Student: What are the sequences?

Tutor: The target is a CUB domain of rat cubilin: CGGRIMTDSSDTIFSPLYPHNYLHNQNCSWIIEAQPPFNHITLSFTHFQLQNSTDCTRDFVEILDGNDYDAPVQGRYCGFSLPHPIISFGNALTVRFVTDSTRSFEGFRAIYSAS

The starting binder is a nanobody: QVQLVESGGGPVEAGGSLRLSCAASGRTDDLYAMAWFRQAPGKEREFLSVLIWFVNVASIADSVKGRFTMSRDPAKITVYLQMNGLKPEDTAVYYCAAGLPGEGYNVDKAEYYSDWGQGTQVTVSS

Predicted starting complex, target first:
């Protein structure tokens, strides 16, 4: 699950098995980079339904502003609320999807777009 | 509250095109999404498309992908549904809906949307 995406348009990423409940013990990463002439990536959620936990320590989507795992964290999200849309400062976003060994839900559907 | 007014419906021959409009007014400065749904007689409302307002990104339901597109005019706070290659199966009342942040978690569901238009009838003859 996950992968590296170079884009000059829009497309969708999903939690595994979407719209069915996601799997336990997942660690997926999407690295999304804008192709020239585009300079930024936007990310919008159309469905978001993850196991809720204090500080999102169980199941979460974490968004990094950059193209590697050491990039600054924009936010970490769980529960049943759509995250606000995100625009990268540079030319890439990294999306991490991490789940623990219990409880799963329908997961997420998000649209990325080069801009 | 957001007030929504749809227009552009009517009769059309199979294979034809229509463009629906939905103008929003009222408390519009915090819109998250605007969407199109339709409802044929005896059926539940069917999700067609959504536009995420802040980033101007649209998503189209698989059932109409390739034939329908969604766009906006931000100056008029208006969204459009361009419908091409219309079929008799597209006959329905078409509804515009608006949703705000924090109201729910799935924009494909009618329950997400707090404000609805009155609908506009589209009738496709064979």
């Amino acid at each position: 699950c996950g992968g590296r995406i170079m884009t000059d348009s829009s497309d969708t990423i999903f939690s595994p098995l979407y719209p069915h409940n996601y799997l336990h013990n997942q660690n997926c990463s999407w690295i999304i980079e804008a192709q020239p002439p585009f300079n930024h990536i936007t990310l919008s959620f159309t469905h978001f339904q993850l196991q809720n936990s204090t500080d999102c320590t169980r199941d979460f989507v974490e968004i990094l502003d950059g193209n590697d795992y050491d990039a600054p964290v924009q936010g970490r999200y769980c529960g049943f609320s759509l995250p606000h849309p995100i625009i990268s400062f540079g030319n890439a976003l990294t999306v991490r999807f991490v789940t623990d060994s219990t409880r799963s839900f329908e997961g997420f559907r998000a649209i990325y777009s080069a801009s | 509250q957001v007030q929504l007014v749809e227009s552009g419906g009517g009769p059309v021959e199979a294979g034809g095109s229509l463009r629906l409009s939905c103008a929003a007014s009222g408390r519009t400065d915090d819109l998250y999404a605007m969407a199109w749904f339709r409802q044929a007689p005896g059926k539940e409302r069917e999700f067609l498309s959504v536009l995420i307002w802040f980033v101007n990104v649209a998503s189209i339901a698989d059932s109409v992908k390739g034939r329908f597109t969604m766009s906006r005019d931000p100056a008029k706070i208006t969204v459009y549904l361009q419908m091409n290659g219309l079929k008799p199966e597209d006959t329905a009342v078409y509804y515009c809906a608006a949703g705000l942040p924090g109201e729910g978690y799935n924009v494909d569901k009618a329950e997400y949307y707090s404000d609805w238009g009155q609908g506009t009838q589209v009738t496709v003859s064979s």

Student: Where do they meet?

Tutor: The site spans the target's strand residues T42 and S44 to F48, the adjoining Q49, the strand bearing R109, I111 and S113, and a loop from F80 to I87. All of the nanobody's CDR loops reach it. Numbering runs sequentially along each chain, without an antibody scheme. The structures and every effect on binding come from computer predictions of the interface, not from measurements.

Student: Each trial mutates the binder and is compared with the reference, the best design so far. What happens with I52V, in CDR2, where isoleucine rests against the target's S44?

Tutor: It ranks about level with the starting design, which remains the reference. Valine touches the target's I111 instead. The binder gains contacts with S81 and S113, while its Y32 lets go of L82 and P83. The gains and losses may cancel.

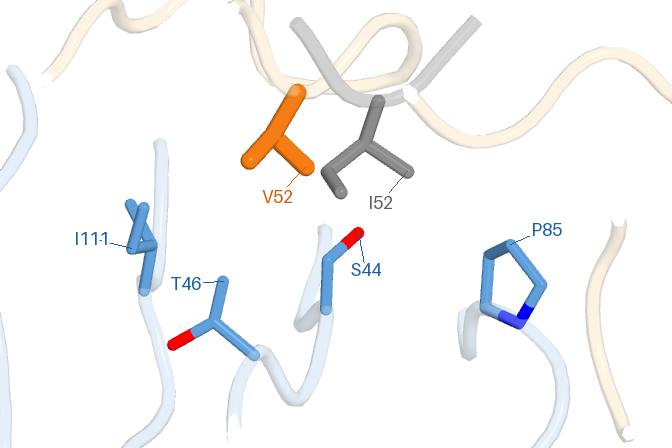
I52V near the target's S44, T46, P85 and I111, with the old side chain gray, the new one orange and target residues blue. Only one of the repeated predictions is pictured each time, with dashes for its possible hydrogen bonds; the text follows the consensus of the predictions, so the two can differ.

Student: The binder's V57, also in CDR2, lies against the target's I111. How does V57S fare?

Tutor: The ranking hardly moves, so the reference stays. Serine still reaches I111, and nearby contacts reshuffle. This contact apparently does not require a hydrophobic side chain.

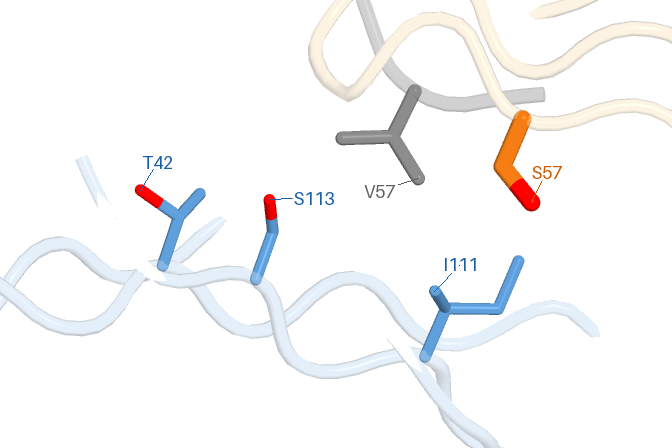
V57S with the target's T42, I111 and S113.

Student: In CDR3, V107 makes a backbone-to-backbone hydrogen bond with the target's T46 and also leans on it. What about V107A?

Tutor: That ranks far lower and is dropped. Alanine keeps both the bond and the contact, so the contacts do not explain the fall. Perhaps valine's branched side chain fills the space better or favors an extended backbone.

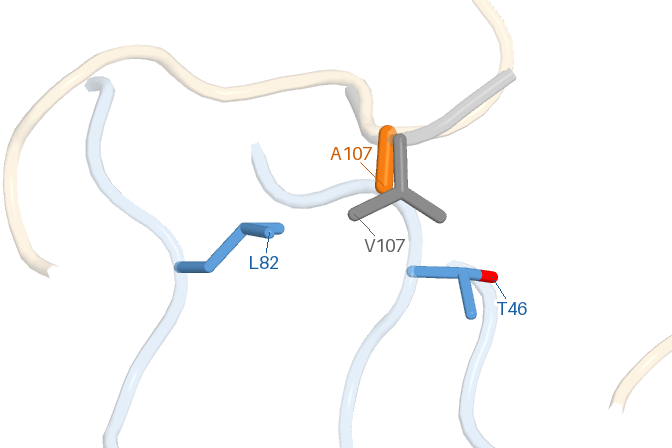
V107A beside the target's T46 and L82.

Student: And G104S? This CDR3 glycine only grazes the target's F80, S81 and L82.

Tutor: It ranks lower, and glycine stays. Serine grazes the same residues, and the binder's Y105 adds a contact with H47, none of which accounts for the loss. Glycine can adopt backbone angles that other residues find costly, and the loop may need that.

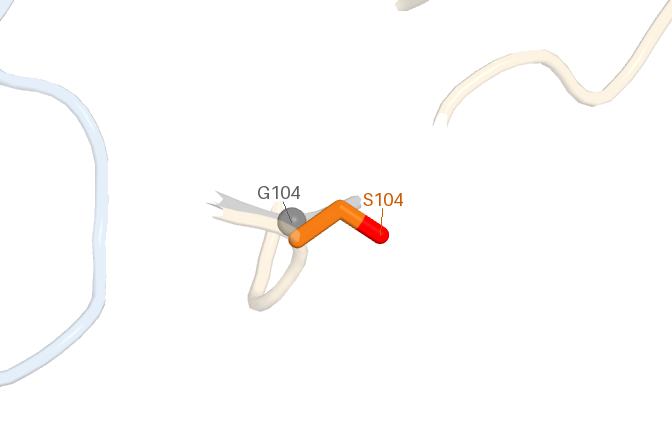
G104S, with no target residue near enough to be drawn.

Student: S59 in CDR2 hydrogen-bonds to the target's R109. What does S59T do?

Tutor: There is no real change in rank, or in the reference. Threonine only brushes R109, and other contacts rearrange. That hydrogen bond seems dispensable.

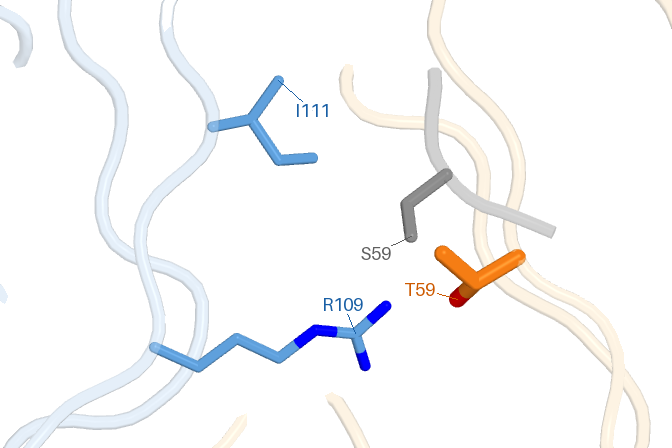
S59T near the target's R109 and I111.

Student: How does I52N turn out, at the isoleucine lying against the target's S44?

Tutor: It ranks far lower and is discarded. The prediction cannot place the binder reliably, so there are no new contacts to read. Since valine is tolerated, I infer that a polar amide is poorly suited to a spot that accommodates branched hydrocarbon.

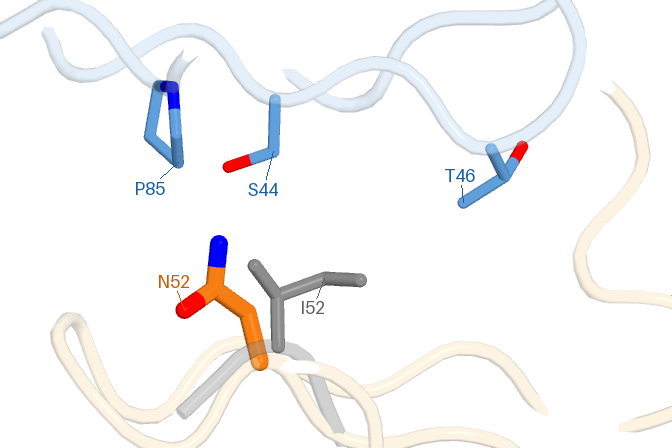
I52N laid onto the reference pose, with the target's S44, T46 and P85.

Student: F54 in CDR2 covers the target's P85 and I87. What comes of F54A?

Tutor: The design ranks higher and becomes the reference. Alanine makes only faint contact with P85, so lost contact accompanies a better result. The ring may crowd this edge of the site, though the contacts alone do not show that.

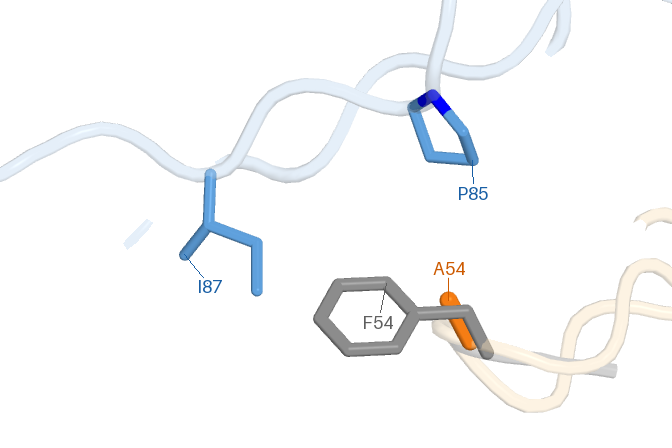
F54A next to the target's P85 and I87.

Student: The binder's S114, in CDR3, has no consistent contact with the target. What about S114K?

Tutor: Its rank is essentially unchanged, and it is not carried forward. Lysine finds no lasting partner either, so the added charge probably sits too far away to matter.

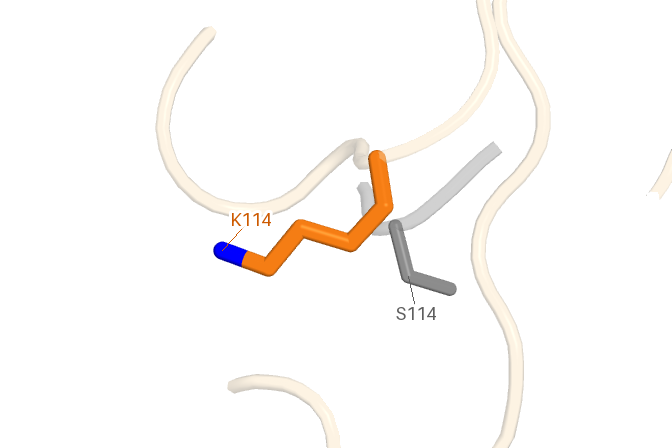
S114K, with no target residue within drawing range.

Student: In the reference, V55 of CDR2 touches the target's T42, P85 and I87. How does V55T compare?

Tutor: This one ranks higher, so it joins F54A in the reference. Threonine keeps the T42 contact and hydrogen-bonds to S44, while the binder's I52 and A54 settle against P85, and I52 also meets T46. Threonine has nearly valine's shape with a hydroxyl replacing a methyl, which plausibly suits a strand lined with hydroxyls.

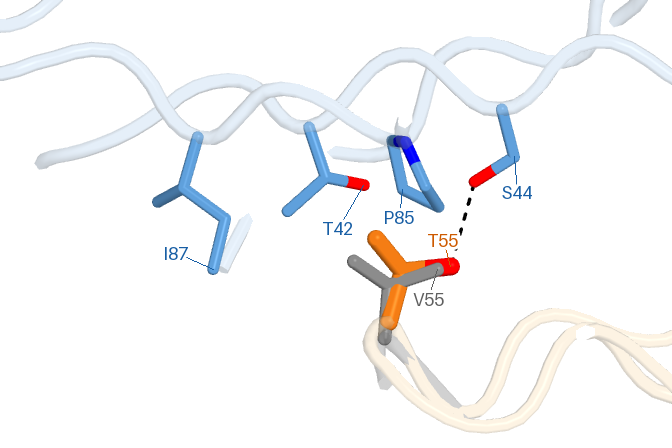
V55T among the target's T42, S44, P85 and I87.

Student: P101 in CDR3 just skims the target's H84. What is the result of P101A?

Tutor: A far lower rank, with no dependable binding arrangement, so proline stays. Such a light contact hardly explains that. Proline restricts the backbone, and it may hold CDR3 in the shape that fits the site.

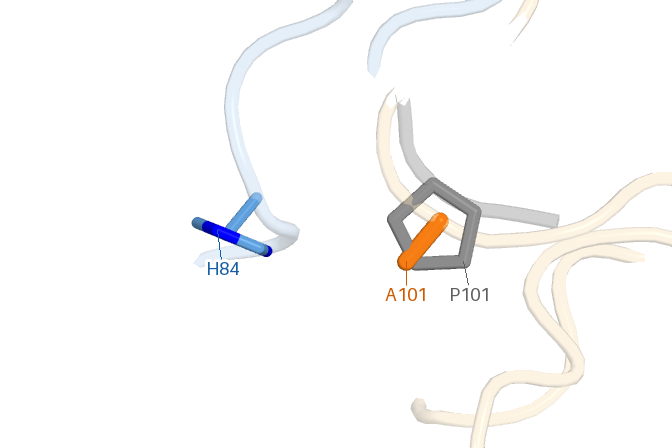
P101A superimposed on the reference pose, near the target's H84.

Student: G99, also in CDR3, makes no steady contact with the target. What happens with G99F?

Tutor: It ranks higher and is added to the reference. The new ring lies against the target's L82, while the binder's Y112 leaves that leucine and I52 leaves T46. Phenylalanine probably covers this hydrophobic side chain better, filling room that glycine leaves empty.

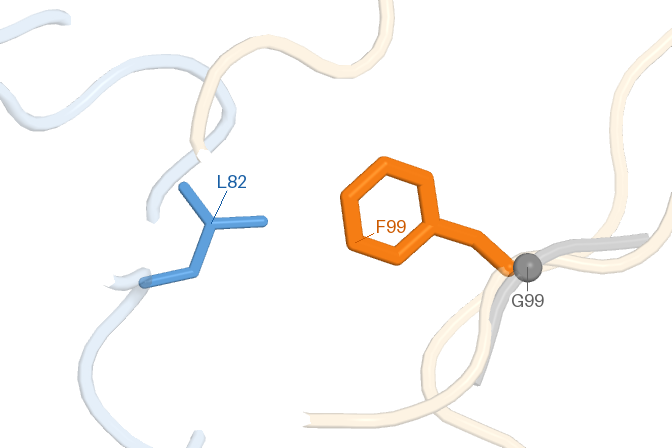
G99F beside the target's L82.

Student: The binder's T55 touches the target's T42 and hydrogen-bonds to S44. What about T55S?

Tutor: Serine ranks lower, so threonine is retained. The S44 bond survives, but the residue now touches P85 instead of T42. Elsewhere, the binder's Y105 gains a hydrogen bond to Q49, and N106 loses one to R109. Valine and serine both trail threonine, which suggests that its methyl and hydroxyl each contribute.

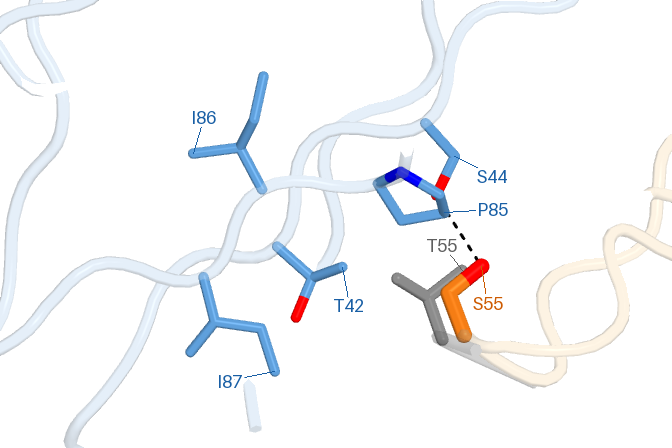
T55S with the target's T42, S44, P85, I86 and I87.

Student: N106 in CDR3 rests on the target's H47 and hydrogen-bonds to both H47 and R109. How does N106H do?

Tutor: It ranks alongside the reference without replacing it. Histidine preserves the contact and bond with H47 but loses R109. Either polar side chain seems able to serve H47, and the R109 bond appears optional.

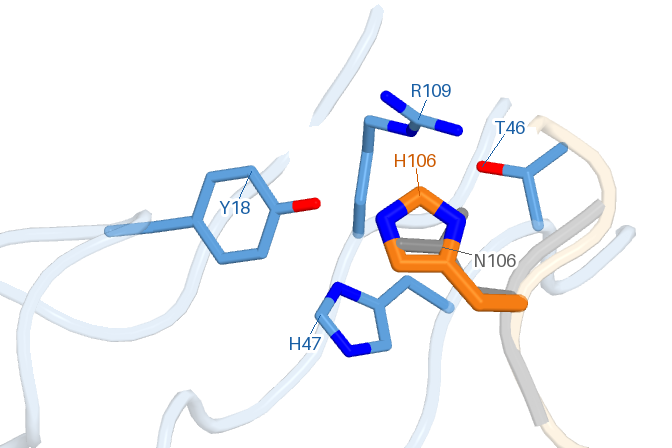
N106H near the target's Y18, T46, H47 and R109.

Student: Its neighbor Y105 pairs backbone to backbone with the target's F48 and lies against Q49 and F80. What does Y105N do?

Tutor: The design ranks far lower and is set aside, with the binder's position left uncertain. Asparagine has the same backbone groups, so the side chain evidently matters. A short polar amide is probably a poor partner for F80.

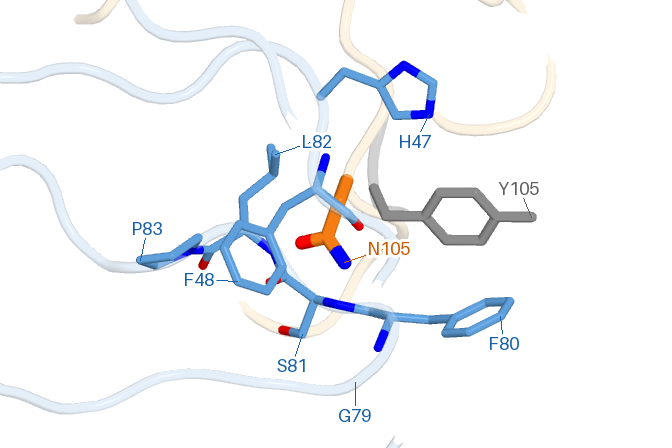
Y105N overlaid on the reference pose, with target residues including H47, F48, F80 and L82.

Student: In CDR1, Y32 hydrogen-bonds to the target's backbone at F45 and P83, and nestles against L82 and P85. What about Y32Q?

Tutor: Glutamine ranks far lower, yields no trustworthy complex and is not kept. It can form hydrogen bonds, but presumably cannot replace a rigid ring that fills the space while positioning a hydroxyl between strand and loop.

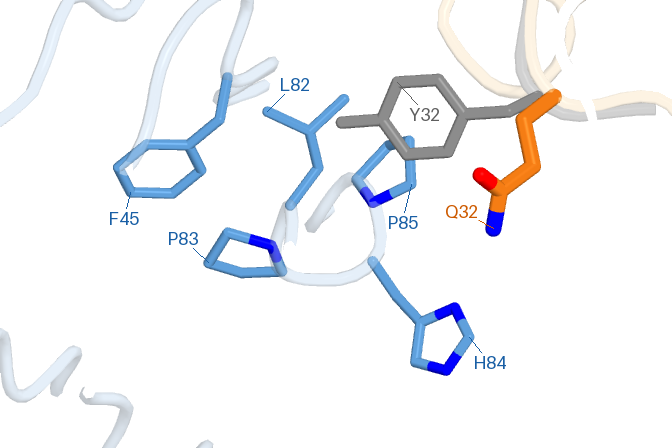
Y32Q placed on the reference pose, with the target's F45 and L82 to P85.

Student: And Y32I, replacing that same tyrosine between the target's F45 and the L82 to P85 stretch?

Tutor: It also ranks far lower, again without a reliable placement, so tyrosine remains. Isoleucine is hydrophobic but shorter, and its side chain cannot hydrogen-bond. Together these mutations suggest that neither polarity nor hydrophobicity alone suffices, though they do not separate the ring's role from the hydroxyl's.

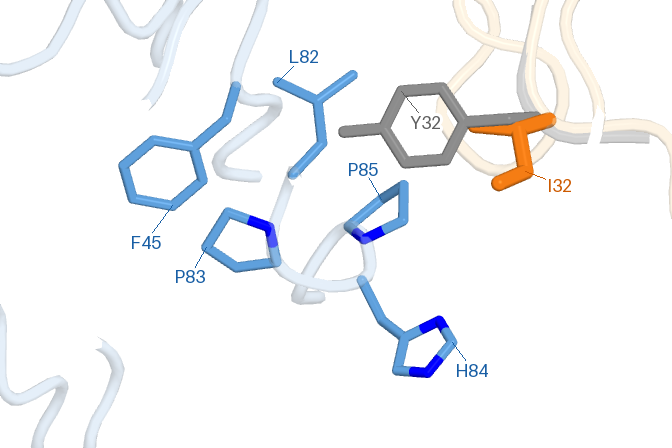
Y32I laid over the reference pose, with the target's F45, L82, P83 and P85.

Student: The binder's I52 now touches the target's S44 and P85. How does I52F fare?

Tutor: It ranks lower, leaving the reference as it is. The ring spreads across S44, F45 and T46 but leaves P85. The target's R109 loses its hydrogen bond with the binder's N106 and its salt bridge with D108. The extra bulk may shift the binder. Given the valine and asparagine results, a modest aliphatic side chain seems to fit best.

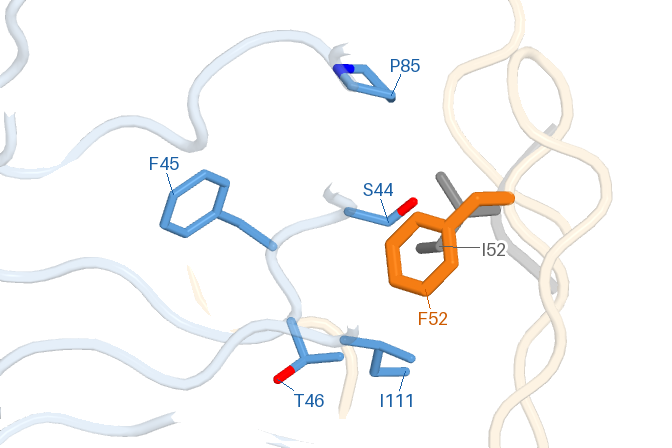
I52F with the target's S44, F45, T46, P85 and I111.

Student: What about Y105I, at the tyrosine that pairs with the target's F48 backbone and touches Q49 and F80?

Tutor: It ranks about the same, so the reference holds. Isoleucine keeps the backbone bond and the contacts with Q49 and F80. Set against asparagine, this suggests that the position needs hydrophobic bulk, which need not be aromatic.

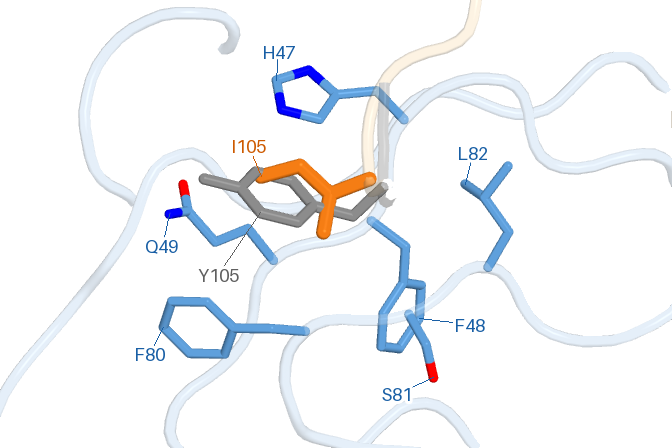
Y105I among the target's H47 to Q49 and F80 to L82.

Student: Which design is best overall?

Tutor: The one carrying F54A, V55T and G99F, which ranks far higher than the start and has a confidently predicted interface: QVQLVESGGGPVEAGGSLRLSCAASGRTDDLYAMAWFRQAPGKEREFLSVLIWATNVASIADSVKGRFTMSRDPAKITVYLQMNGLKPEDTAVYYCAAFLPGEGYNVDKAEYYSDWGQGTQVTVSS

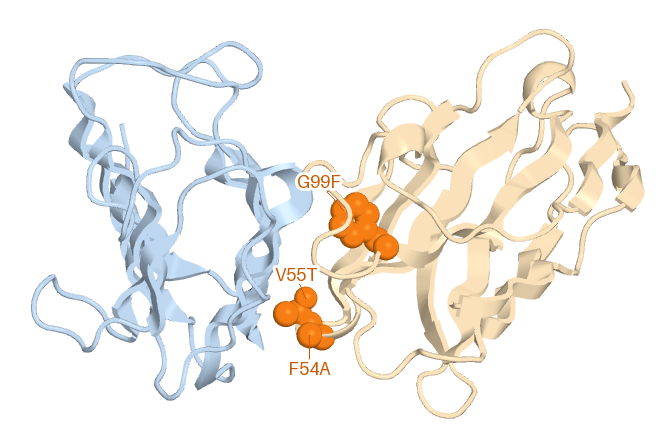
The whole final complex, with the target pale blue, the binder pale orange and the side chains that differ from the start as orange spheres.

Student: So what does this target want from a binder?

Tutor: The predictions favor a tyrosine at binder position 32, linking the target's F45 and P83 backbone while lying against L82 and P85. They also favor CDR3 pairing with the target's backbone at T46 and F48, supported by valine at 107 and a bulky hydrophobic side chain at 105. Phenylalanine at 99 covers the target's L82. Between the paired residues, asparagine or histidine at 106 serves H47. The binder's D108 forms a salt bridge with R109, though no trial isolates its value.

In CDR2, the favored pattern is a branched aliphatic residue at 52, alanine at 54 beside the target's P85, and threonine at 55 for T42 and S44. Binder positions 57, 59 and 114 tolerate the mutations tried.

The predictions argue against asparagine at 52 or 105, phenylalanine at 52 or 54, trimming the side chains at 55 or 107, and replacing Y32. They also favor leaving the binder's P101 and G104 alone, since both make little contact with the target yet probably shape the loop that grips it.